The target was ferrous iron transport protein A from Alteromonadaceae.

Target sequence: MTLWDLPSKQQAIIISVKESLCVNVKERLSEMGVQNGREVQCVRKGPLGGPIVMQLGGSVFAIEENLAAQIEVEVRN

Starting binder: DSEEELLERIAEVILEILEKNNARNFFVKVEFRFGGKRVKEVEVEGLEEEEDEEKLDEILFEIAEKIREEVEEYLKEKEEKEEKEEEQ

Structure prediction before any mutation:
């Protein structure tokens, strides 16, 4: 599933960023902490089409739909 | 309740500012650190596909400024609650 699909308050593990993303974007996301194996929690979801807000470590991220749909995650309970 | 409440207030601020500016293709990262009851750092960086760097800078500045205000207000509310308990 993708980060965009993650329900509010749900935790997941980042699996990968889809290959279709530009190399510069993928590298920037990795530098900012979006990496395989990182645990994330959806904090809040904006209105339909609005960004999802997630927590990753000591950081809070707001990620718009197009980008969030390109980040693959796996739900862990 | 305490740190989770702050995270939710921060998330709301970010969402409101992004919606107000009709932001698209943005990825915004906010980092913050505390030293006791004071904000030590608020760092904001972003990623956008558009070349409008001035718009990006304005959005990031507004987010950082508003988050600093929100965190300081949260800490003030917590301090006031503790102060009343100490006055017994």
């Amino acid at each position: 599933m993708t980060l965009w699909d993650l329900p509010s308050k749900q935790q997941a593990i980042i699996i990968s960023v889809k290959e279709s993303l530009c190399v510069n974007v993928k590298e920037r996301l990795s530098e900012m902490g979006v990496q395989n194996g990182r645990e994330v929690q959806c904090v809040r979801k904006g209105p339909l089409g609005g960004p999802i807000v997630m927590q990753l470590g000591g950081s809070v991220f707001a990620i718009e739909e197009n980008l969030a749909a390109q980040i693959e995650v796996e739900v862990r309970n | 309740d305490s740190e989770e409440e702050l995270l939710e207030r921060i998330a709301e601020v970010i969402l409101e500012i992004l919606e107000k500016n009709n932001a698209r293709n943005f990825f915004v990262k906010v980092e913050f650190r505390f030293g006791g009851k004071r904000v030590k750092e608020v760092e904001v960086e972003g990623l956008e596909e558009e070349e409008d760097e001035e718009k990006l800078d304005e959005i990031l500045f507004e987010i950082a400024e508003k988050i600093r205000e929100e965190v300081e207000e949260y800490l003030k509310e917590k301090e006031e609650k503790e102060e009343k308990e100490e006055e017994q």

All structures and binding outcomes here were computed, not measured.

The predicted effect of F32->V + E45->P on binding was detrimental, so the starting binder remained the template, the best design so far. Binder F32 had only grazed target G58 and V60, whereas E45, in the second strand, had formed a salt bridge with target R28 and leaned against M32. The mutant could not be placed confidently on the target.

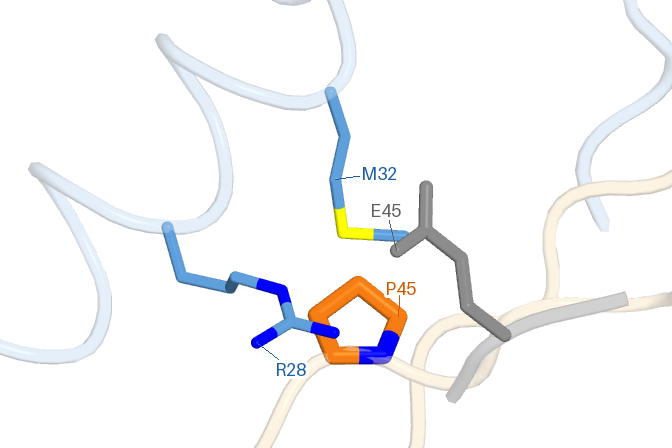
Binder E45->P, overlaid on the template's pose near target R28 and M32, with the old side chain gray, the new one orange and target residues blue. The close-ups each come from a single predicted structure, whose polar contacts are dashed; a bond that most other predictions lack is treated as absent in the text.

F32->V alone was predicted to bind more tightly and became the template. The valine made no steady target contact, but binder I10 now reached target V60, perhaps because a smaller side chain let the first helix settle. This implicated proline in the previous loss: it lacks both glutamate's charge and the backbone NH that strands use for pairing.

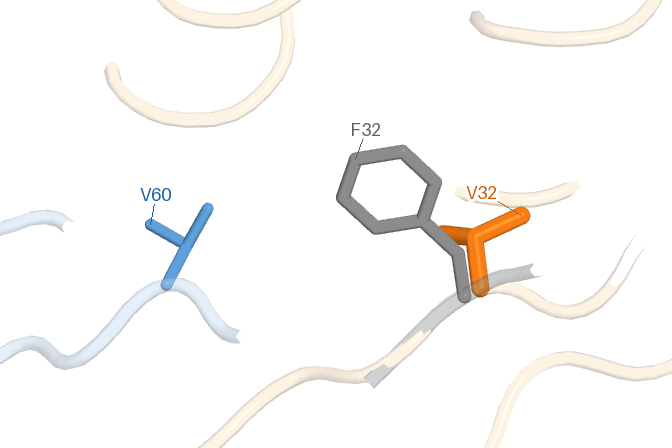
Binder F32->V near target V60.

With L7->S + E8->K + L15->V + K29->Y, modelled recognition of the target deteriorated, and no reliable pose emerged. Binder L7 had touched target Q55, E8 had paired with K9, and L15 had rested on R44, G46, P51 and V53. Binder K29 had lain across target M32, S59 and F61, hydrogen-bonding to the M32 backbone. With all these disturbed together, no single change could be blamed.

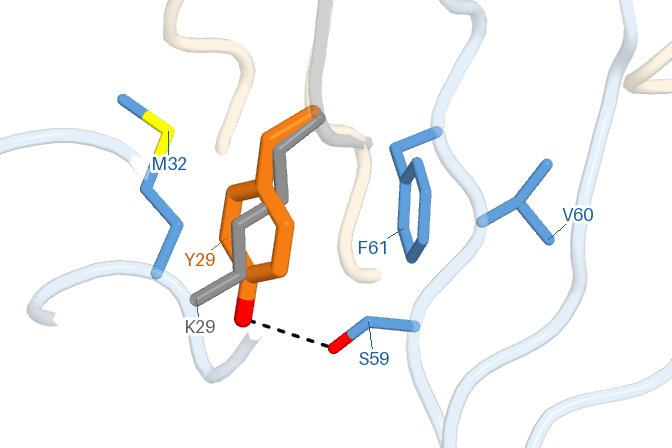
Binder K29->Y with target M32, S59, V60 and F61.

E3->A + A11->D + E12->D + A23->R was predicted to impair binding greatly, again leaving the pose uncertain. Binder E3, E12 and A23 had made only glancing contacts, but A11 had sat against target V53. Pressing a charged aspartate onto that hydrophobic side chain was the likeliest cost.

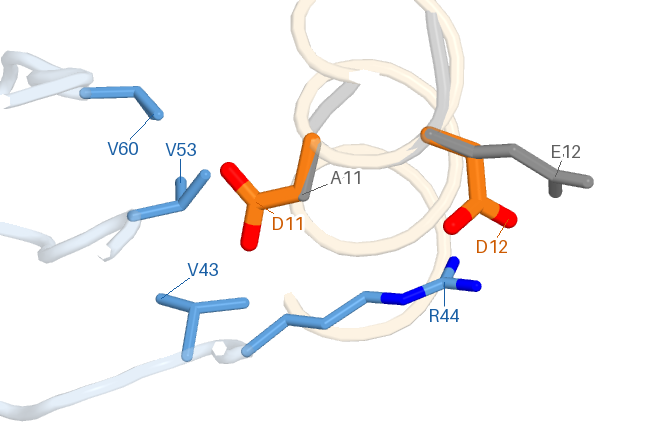
Binder A11->D + E12->D, overlaid on the template's pose near target V43, R44, V53 and V60.

E12->L + E45->L was scored as neutral for predicted affinity and was not kept. Binder L12 lay against target R44, which gained a salt bridge from binder E8. Binder L45 kept the contact with target M32 but could not pair with R28, so that bridge seemed dispensable, or at least replaceable.

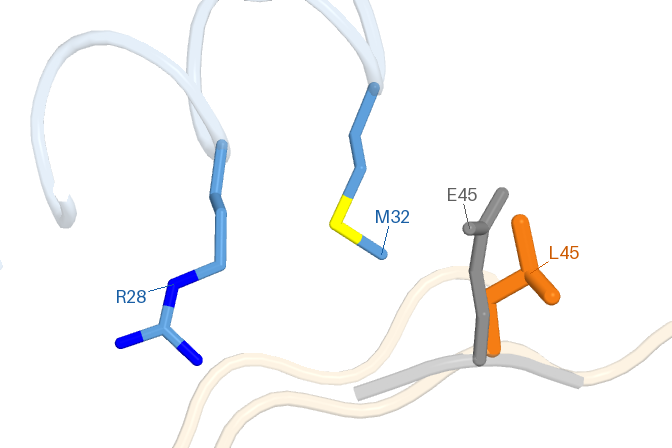
Binder E45->L with target R28 and M32.

The computed effect of R24->N was favorable, and it entered the template. In this binder loop, arginine had merely brushed target E64, while the shorter, neutral asparagine nestled against P51. However, binder F26 lost its backbone hydrogen bond to target E64, and E45 its contact with M32, so the contacts explained the gain only partly.

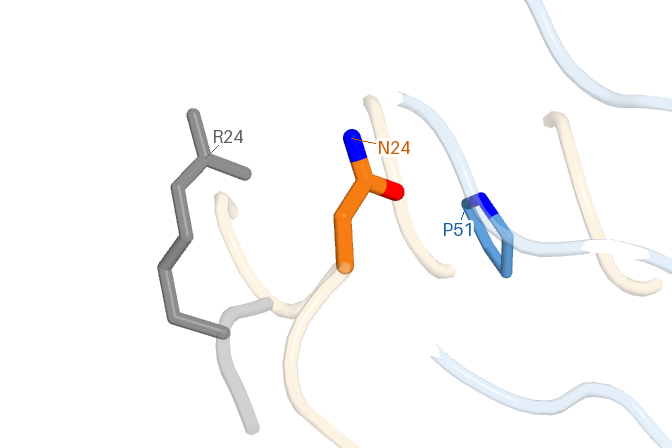
Binder R24->N near target P51, with the old binder overlaid on the new pose.

A11->G + N25->I + F27->I + E45->R was probably indistinguishable from the template in modelled binding and was set aside. Binder G11 largely withdrew from target R44 and V53, I25 stayed peripheral, and I27 kept the phenylalanine's hydrophobic partners except L29. Binder R45 brought like charge near target R28 but touched M32, and F26 regained its backbone bond to E64. Gains and losses may have cancelled.

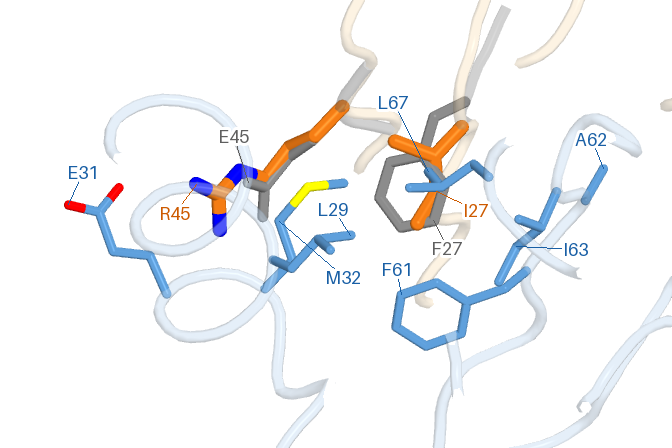
Binder F27->I + E45->R with target L29, E31, M32, F61, A62, I63 and L67.

Under E8->F + L18->F, predicted recognition worsened. Binder F8 traded the salt bridge with target K9 for contact with R44, while F18 pressed on P51 and A62, and binder N24 lost its hold on P51. The added aromatic contact apparently did not repay these losses.

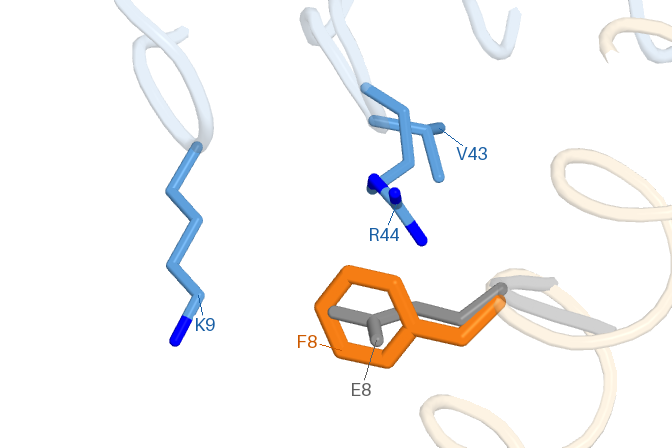
Binder E8->F with target K9, V43 and R44.

N25->P + F26->I probably improved binding in the model, and both were carried forward. Binder I26 restored the backbone hydrogen bond to target E64 and touched L67, though several contacts elsewhere lapsed. Binder P25 hardly met the target. Proline can stiffen a loop and isoleucine favors strands, so together they may have steadied the start of the first strand.

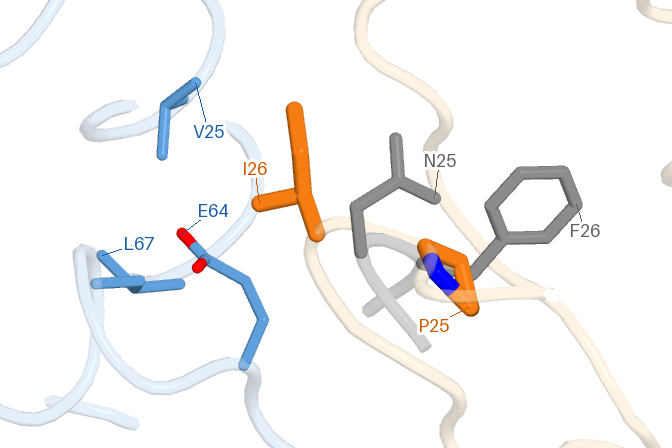
Binder N25->P + F26->I with target V25, E64 and L67.

L7->F + F27->V + E31->H came out as affinity-enhancing in the prediction, giving a new template. Binder F7 spread over target Q55, G58 and V60. Binder H31 hydrogen-bonded to target S59 and the G58 backbone, which glutamate had scarcely reached. Binder V27 kept only target M32 from the phenylalanine's broad patch, but K29 recovered its bond to the M32 backbone. The contacts around target G58, where glycine leaves room for rings, plausibly outweighed the smaller patch.

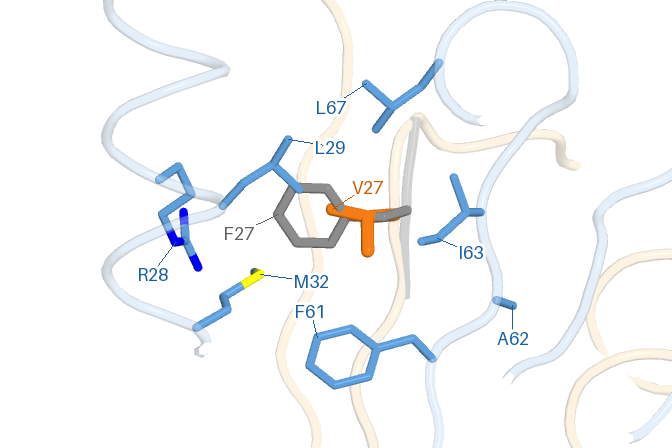
Binder F27->V with target R28, L29, M32, F61, A62, I63 and L67.

The expected effect of E8->K + L15->W + L18->S + V30->H on binding was strongly detrimental, with no dependable pose. Binder K8 replaced the acid that had paired with target K9, and S18 removed hydrophobic bulk near P51. Tryptophan may have overfilled the site of binder L15, and histidine may have disturbed the pairing of binder V30 with the target V60 backbone.

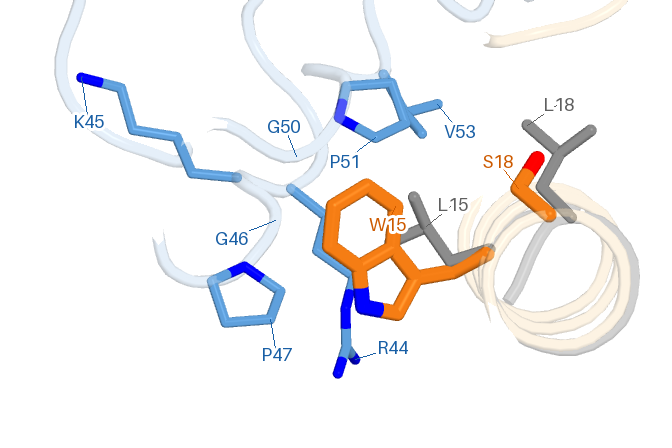
Binder L15->W + L18->S with target R44, K45, G46, P47, G50, P51 and V53.

E8->D + E12->K + L18->M + I67->V was predicted to bind more tightly and was adopted whole. Binder D8 paired with target R44 instead of K9, perhaps offsetting K12, which lost its own bridge and lay against R44 despite their like charges. Flexible binder M18 settled onto target P51 and A62, and N24 gained a hydrogen bond to the G49 backbone. Binder position 67 stayed off the interface.

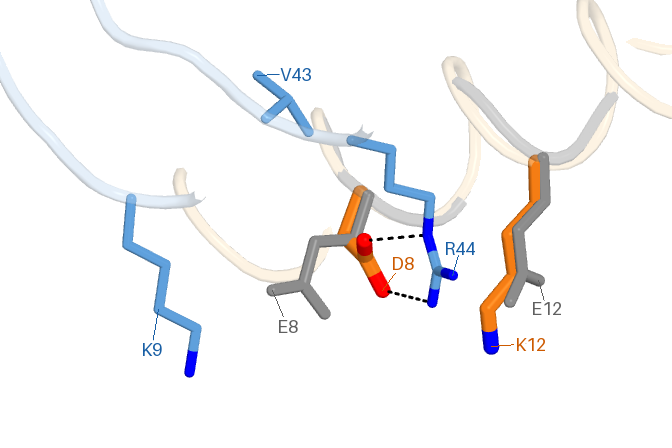
Binder E8->D + E12->K with target K9, V43 and R44.

Once A11->I + P25->S + E45->K was introduced, computed recognition deteriorated sharply. Binder I11 lost target V43, while F7 lost G58 and I10 lost V60, as though the larger side chain had displaced the helix. Binder S25 made only faint contacts, and K45 gave up the bridge to target R28. Since arginine at 45 had been tolerated in another combination, charge reversal alone seemed an insufficient explanation.

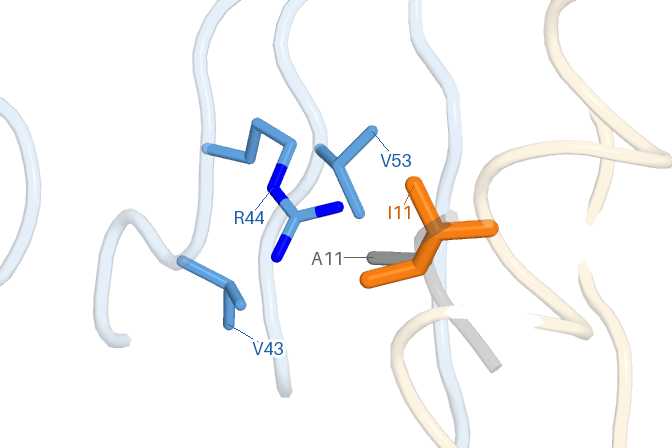
Binder A11->I with target V43, R44 and V53.

I26->L + G46->M probably impaired modelled binding. Binder L26 kept the backbone bond to target E64 but no longer rested against it. Binder M46 lost glycine's backbone hydrogen bond to target R28, and the neighboring E45 bridge went too. Glycine may have allowed a backbone shape that held both.

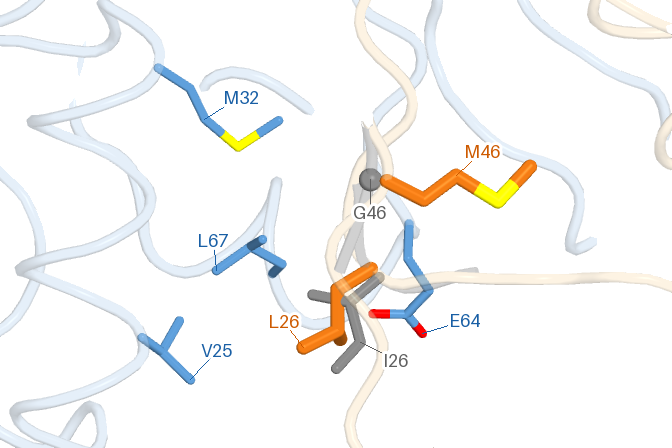
Binder I26->L + G46->M with target V25, M32, E64 and L67.

I14->L + L15->F + E19->K + V27->A was predicted to be strongly affinity-reducing. Binder L14 shifted from target V60 to A62, A27 only skimmed M32, and K19 lost a faint contact with P47. Binder F15 added target K45 to leucine's partners, but A11 lost V43 and F7 lost G58, suggesting a shifted helix.

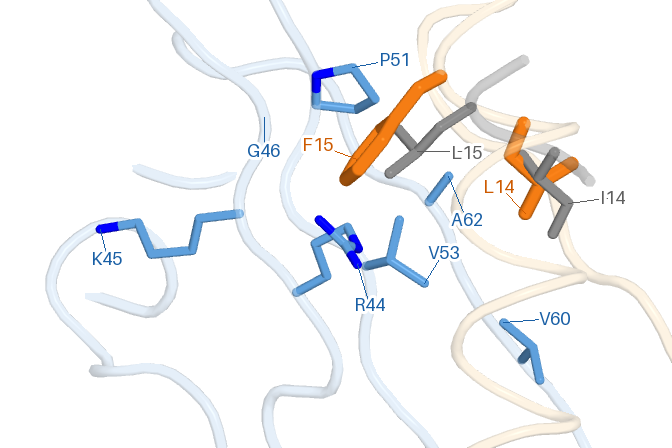
Binder I14->L + L15->F with target R44, K45, G46, P51, V53, V60 and A62.

The predicted effect of E49->K was neutral, and the template stood. Neither side chain in this binder loop steadily touched the target, which probably explained why reversing the charge mattered little.

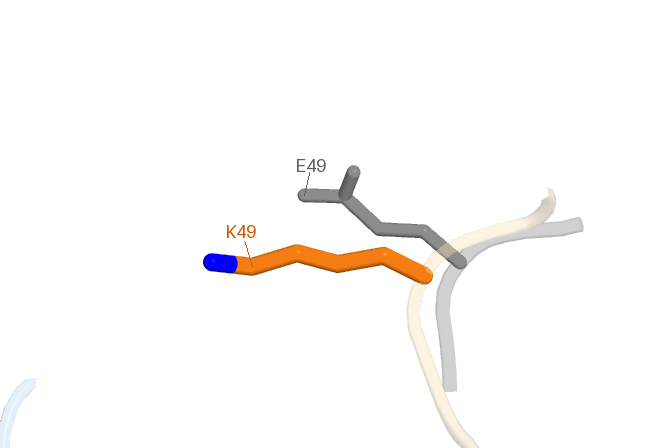
Binder E49->K, with no target residue close enough to draw.

The best design was therefore the template produced by E8->D + E12->K + L18->M + I67->V. It had a confidently modelled interface and far better predicted binding than the start.

Final binder: DSEEELFDRIAKVILEIMEKNNANPIVVKVHVRFGGKRVKEVEVEGLEEEEDEEKLDEILFEIAEKVREEVEEYLKEKEEKEEKEEEQ

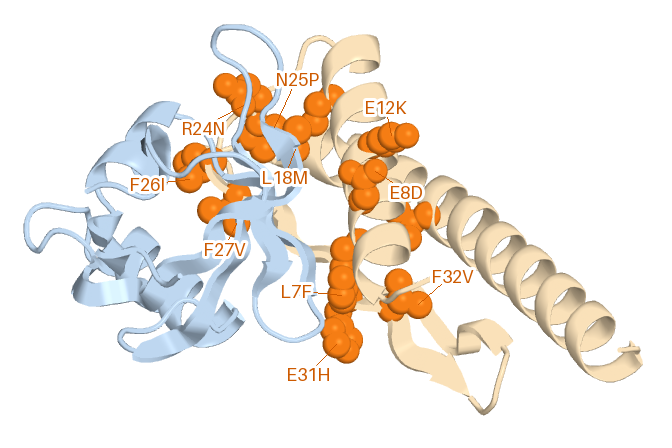
The final complex, with the target pale blue, the binder pale orange and side chains that differ from the start as orange spheres.

Overall, the predictions favored a binder strand whose residues 26, 28 and 30 paired through the backbone with target E64, A62 and V60. Along it, isoleucine suited position 26, valine sufficed at 27, K29 covered target M32, S59 and F61, and H31 hydrogen-bonded to G58 and S59. The preceding loop did well with N24 and P25, while binder E45, G46 and L47 met target R28.

On the first helix, the predictions favored closely fitted hydrophobic side chains: binder F7, I10 and I14 around target V60, a small A11 and a medium-sized L15 against V53, and M18 against P51 and A62. An acid at binder position 8 complemented target K9 or R44. The features to avoid, mostly inferred from combined changes, were charge or bulk at binder 11, resizing L15, losing the acid at 8, proline at 45 and replacing G46. At position 32, valine was preferred to phenylalanine.